# Side-chain replacements in an antibody Fv against a bacterial STAS domain

A glutamate sits in a short loop between two helical leucines of a bacterial STAS domain-containing protein, placing a negative charge beside a hydrophobic patch. That patch and a nearby pair of serines form the core of the site addressed here by an antibody Fv.

Target sequence: MVEVSVEENSVNIKGNIKSIDDYLAVKKSLQDLTDSGCRSIEVCFTDSVSITSSIIGFMLKLINVDKIDLRVSAGDKKLVSLLEELELSRIFQVREL

Starting design: VH: EVQLQQSGAELVKPGASVKLSCTASGFSFLGYFFHWVKQRPEQGLEWIGRILTGSGSTKYDPKFQGKATITADTSSNTAYLQLSSLTSEDTAVYYCARGFDLEYWGQGTTLTVSS VL: DIVLTQSQKFMSTSVGDRVSVTCKASQNVDDFLAWYQQKPGQSPKALIYSAFFRYSGVPDRFTGSGSGTDFTLTISNVQSEDLAEYFCQQYLKPPFTFGGGTKLEIK

Numbering is sequential along each chain. All structures and effects on binding are computational predictions, not measurements.

In the starting model, heavy Arg50, Ser57, Lys59 and Phe33 surround the glutamate, target Glu87. Heavy Phe100 and light Phe32 cover the hydrophobic patch, while light Asp31, Ser50 and Tyr91 hydrogen-bond to target Ser53. Each variant is made from and compared with the working design, the best so far.

## Isoleucine in place of light Phe32, phenylalanine in place of light Leu92

This pair is predicted to destabilize the complex greatly. Light Phe32 lies against target Thr52, Ser53, Ile56 and Leu86, whereas light Leu92 only grazes target Leu82 and Leu86. The variant cannot be placed reliably, so its contacts are unknown.

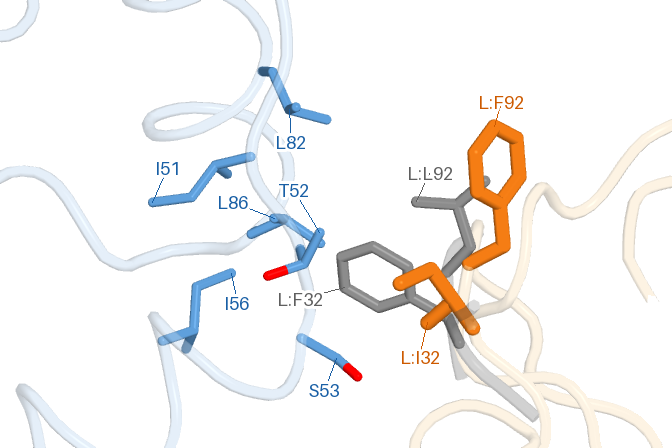
Light Ile32 and Phe92, overlaid on the earlier pose near target Ile56 and Leu86, with old side chains gray, new ones orange and target residues blue. In every panel, a dashed line is a polar contact in that particular model; only those that persist from model to model count as bonds in the text.

## Methionine in place of heavy Leu30, glutamate in place of heavy Lys59

A large destabilization is predicted. Heavy Leu30 brushes target Asn64, and heavy Lys59 rests on target Glu87. No dependable arrangement emerges for the variant; repulsion between neighbouring glutamates is a plausible but unisolated cause.

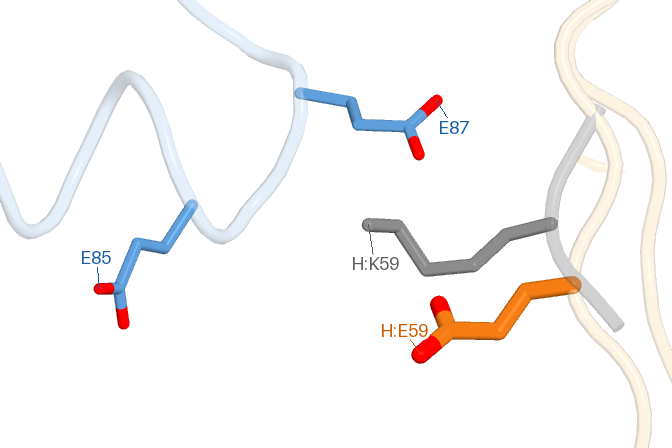
Glutamate in place of heavy Lys59, near target Glu85 and Glu87.

## Arginines in place of heavy Leu30 and Phe33

These replacements are predicted to destabilize the complex severely, leaving its geometry uncertain. Heavy Phe33 covers target Glu87, Leu88 and Ile91, a largely nonpolar surface that probably suits arginine poorly. The more peripheral replacement at heavy position 30 may also contribute.

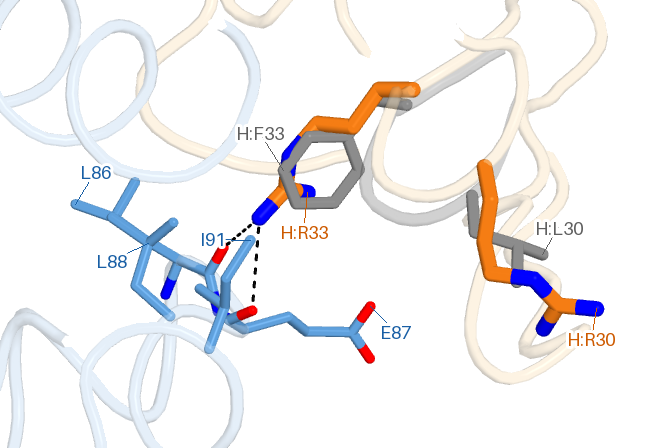
Heavy Arg30 and Arg33, with target Glu87, Leu88 and Ile91.

## Serine in place of light Phe32

Alone, this replacement is predicted to destabilize the complex greatly. The variant has no trustworthy placement, but serine is presumably too small and polar to replace a ring that reaches from target Thr52 to Leu86.

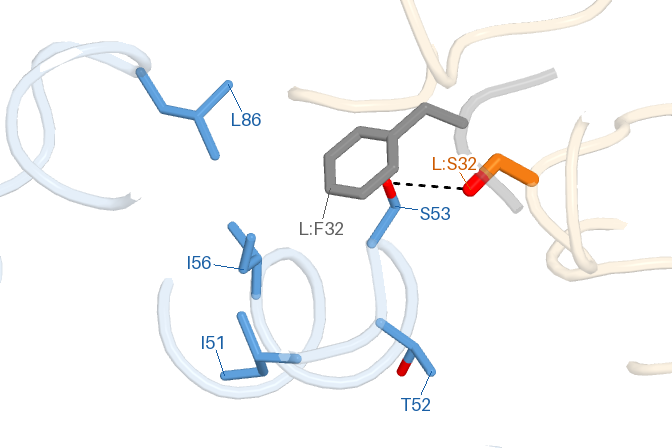
Serine in place of light Phe32, near target Thr52, Ile56 and Leu86.

## Aspartate in place of heavy Gly31

The aspartate is predicted to stabilize the complex and enters the working design. Glycine offers a backbone hydrogen bond to target Asn64; aspartate instead forms a salt bridge with target Arg90 and leans on Ile91. Giving this position a side chain plausibly extends the interface. Light Asp31 also gains a hydrogen bond to the target Ser54 backbone, and light Ser50 settles against target Ser53.

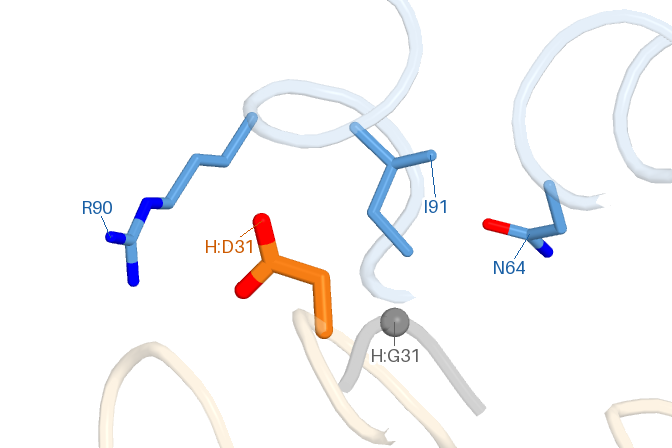
Aspartate in place of heavy Gly31, with target Asn64, Arg90 and Ile91.

## Methionine in place of heavy Phe33, leucine in place of heavy Gly54

The modelled complex is strongly destabilized. Methionine only skims target Leu86, Glu87 and Leu88, lacking the ring's close packing, and leucine loses glycine's faint contact with target Arg90. Heavy Asp31 also leaves target Arg90 and Ile91 to pair with Lys67. Either replacement could be responsible.

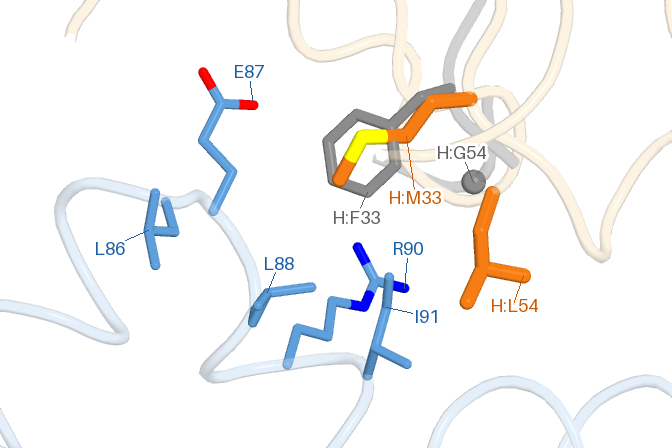
Heavy Met33 and Leu54, with target Glu87, Leu88, Arg90 and Ile91.

## Histidine in place of heavy Gly54, aspartate in place of light Ser50

This variant is predicted to destabilize the complex sharply and yields no reliable binding geometry. Light Ser50 hydrogen-bonds to target Ser53 and the Ser54 backbone, in quarters that may be too close for a carboxylate. The heavy loop may also need its flexible glycine.

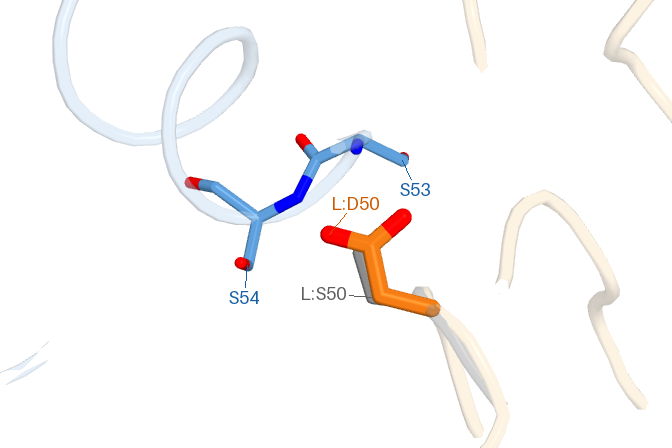
Aspartate in place of light Ser50, overlaid on the earlier pose beside target Ser53 and Ser54.

## Asparagine in place of heavy Ser28

Predicted stability is essentially unchanged, and the replacement is not kept. Both small polar residues merely brush target Lys67, consistent with a position on the rim.

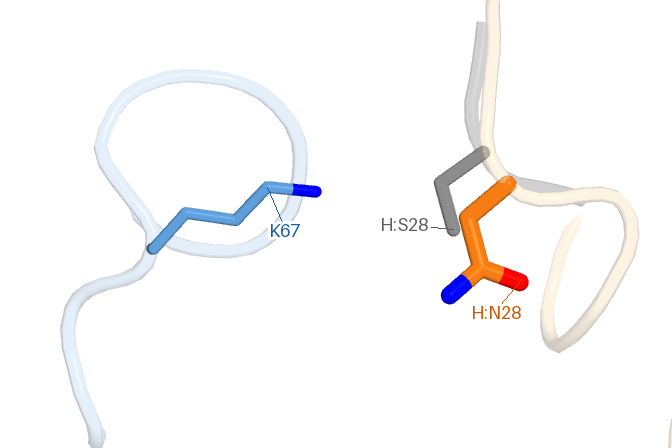
Asparagine in place of heavy Ser28, near target Lys67.

## Glutamine in place of heavy Asp31, tyrosine in place of heavy Lys59

Together these are predicted to destabilize the complex. Glutamine stays against target Ile91 and makes a backbone hydrogen bond to Asn64, but the salt bridge to Arg90 disappears. Tyrosine hardly reaches target Glu87, where lysine supplies packing and a complementary charge. The two effects cannot be separated.

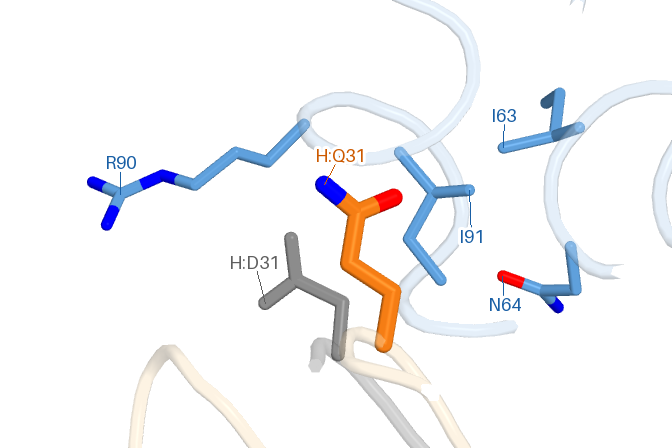
Glutamine in place of heavy Asp31, with target Asn64, Arg90 and Ile91.

## Asparagine in place of heavy Asp31, leucine in place of light Phe53

Together these are predicted to stabilize the complex, and both are carried forward. Asparagine keeps the contact with target Ile91 without the salt bridge to Arg90, which therefore appears dispensable. Leucine lies on target Tyr23 and Ser54, as phenylalanine does. The contacts do not explain the gain.

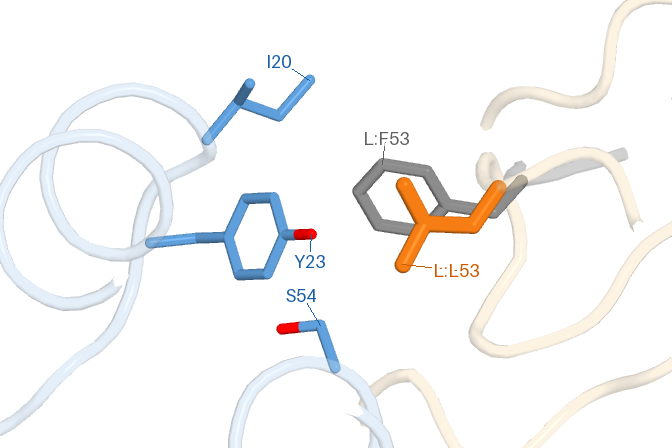
Leucine in place of light Phe53, with target Ile20, Tyr23 and Ser54.

## Leucine in place of light Phe32

The prediction is a large destabilization, with no credible placement of the Fv. Leucine preserves hydrophobic character, so the surface formed by target Thr52, Ser53, Ile56 and Leu86 seems to require the ring's size or flatness as well.

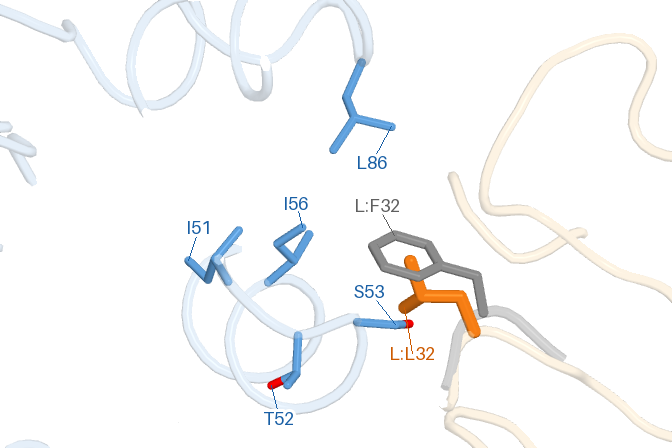
Leucine in place of light Phe32, overlaid on the earlier pose near target Ile56 and Leu86.

## Glutamine in place of heavy Ser57, histidine in place of heavy Phe100

This combination is predicted to destabilize the complex greatly. Glutamine loses serine's hydrogen bond to target Glu87. Histidine retains phenylalanine's packing against target Ile56 and Leu60, but not against Leu86 and Leu88. A smaller, polar ring probably fits this patch poorly, although both losses may matter.

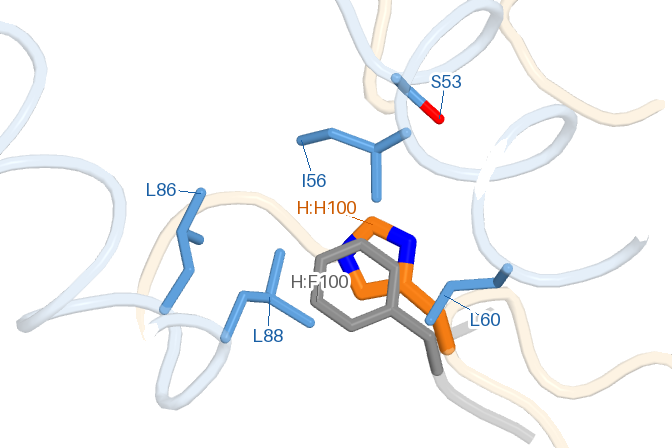
Histidine in place of heavy Phe100, among target Ile56, Leu60, Leu86 and Leu88.

## Phenylalanine in place of heavy Tyr32, asparagine in place of light Asp31

Strong destabilization is predicted. Either ring at heavy position 32 rests on target Asn64. Light Asn31, however, keeps only the contact with target Thr52 and loses aspartate's hydrogen bonds to the Ser53 and Ser54 backbone, while light Ser50 loses its bond to target Ser53. Backbone amides at the start of a helix favor a carboxylate, which suggests, without proving, that the light-chain replacement is the costlier.

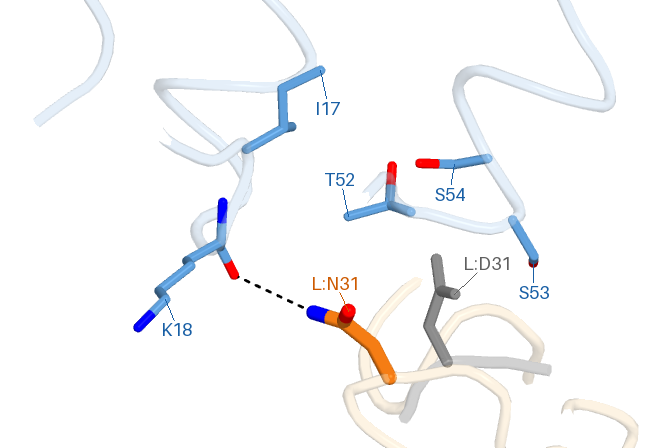
Asparagine in place of light Asp31, beside target Thr52, Ser53 and Ser54.

## Valine in place of heavy Thr53, serine in place of light Asp30

The pair is predicted to stabilize the complex and joins the working design. Neither original residue contacts the target consistently, nor does the valine, and the serine only grazes target Thr52. So marginal a contact leaves the improvement unexplained.

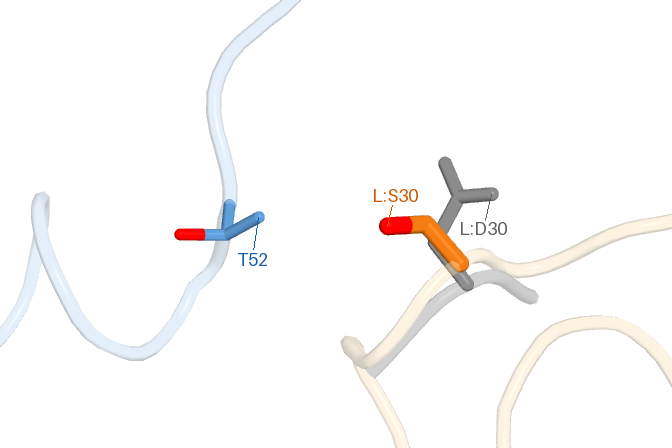
Serine in place of light Asp30, near target Thr52.

## Leucine in place of heavy Phe100, phenylalanine in place of light Leu53

The computed effect is a large destabilization. Heavy Leu100 holds on to target Ile56 but gives up Leu60, Leu86 and Leu88. Light Phe53 adds a contact with target Ile20, while light Phe52 withdraws from target Tyr23 and Ser54. Because earlier working designs accommodate light Phe53, the lost heavy-chain ring is the likelier cause.

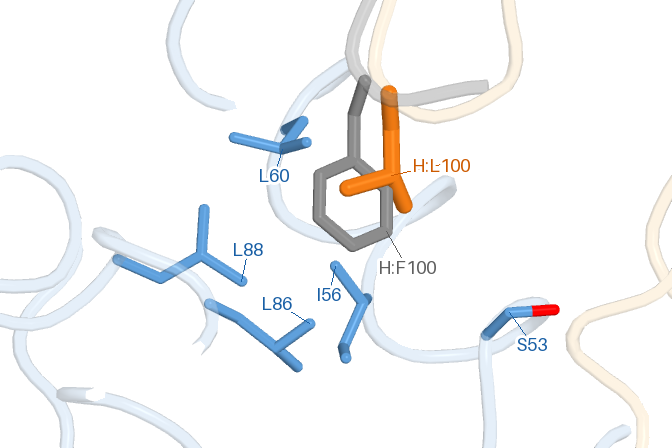
Leucine in place of heavy Phe100, among target Ile56, Leu60, Leu86 and Leu88.

## Glutamine in place of light Tyr55

The complex is predicted to be about as stable as before, and the working design keeps tyrosine. Neither side chain makes a lasting contact with the target.

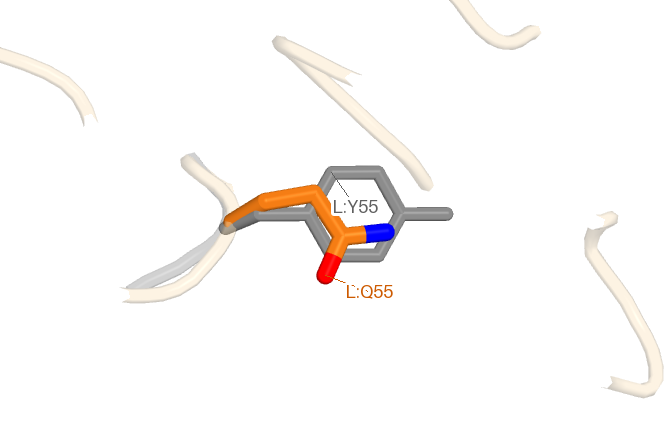
Glutamine in place of light Tyr55, with no target residue close enough to draw.

## The resulting design

The best design overall carries heavy Asn31 and Val53 with light Ser30 and Leu53. It is predicted to form a far more stable complex than the starting design, and its interface is modelled with confidence.

Final design: VH: EVQLQQSGAELVKPGASVKLSCTASGFSFLNYFFHWVKQRPEQGLEWIGRILVGSGSTKYDPKFQGKATITADTSSNTAYLQLSSLTSEDTAVYYCARGFDLEYWGQGTTLTVSS VL: DIVLTQSQKFMSTSVGDRVSVTCKASQNVSDFLAWYQQKPGQSPKALIYSAFLRYSGVPDRFTGSGSGTDFTLTISNVQSEDLAEYFCQQYLKPPFTFGGGTKLEIK

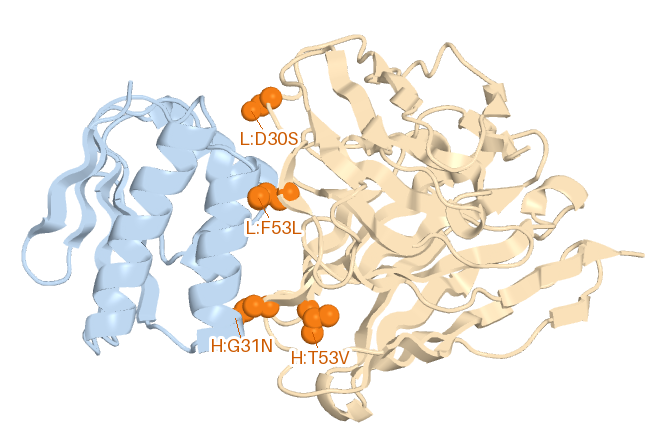
The whole final complex, with the target pale blue, the binder pale orange and side chains that differ from the start as orange spheres.

## What the target asks of a binder

The predictions favor phenylalanine at light position 32, spanning target Thr52, Ser53, Ile56 and Leu86; single replacements with serine or leucine are both very costly. Paired replacements suggest the same preference at heavy 100, over target Ile56, Leu60, Leu86 and Leu88, and at heavy 33, against target Glu87 and Leu88.

Around these rings, the favored side chains are polar. Target Glu87 is met by positively charged heavy Arg50 and Lys59 and the short hydroxyl of heavy Ser57. The target's Ser53–Ser54 segment is met by the carboxylate of light Asp31 and by light Ser50 and Tyr91. Support for heavy Arg50 and light Tyr91 comes from modelled contacts alone.

Predicted gains arise at the periphery, with aspartate or asparagine at heavy 31 and with the combinations that introduce light Leu53, light Ser30 and heavy Val53. The predictions argue against shrinking the central rings or making them polar and, less directly, against neutralizing light Asp31, enlarging heavy Gly54, or placing an acid at heavy 59 or light 50.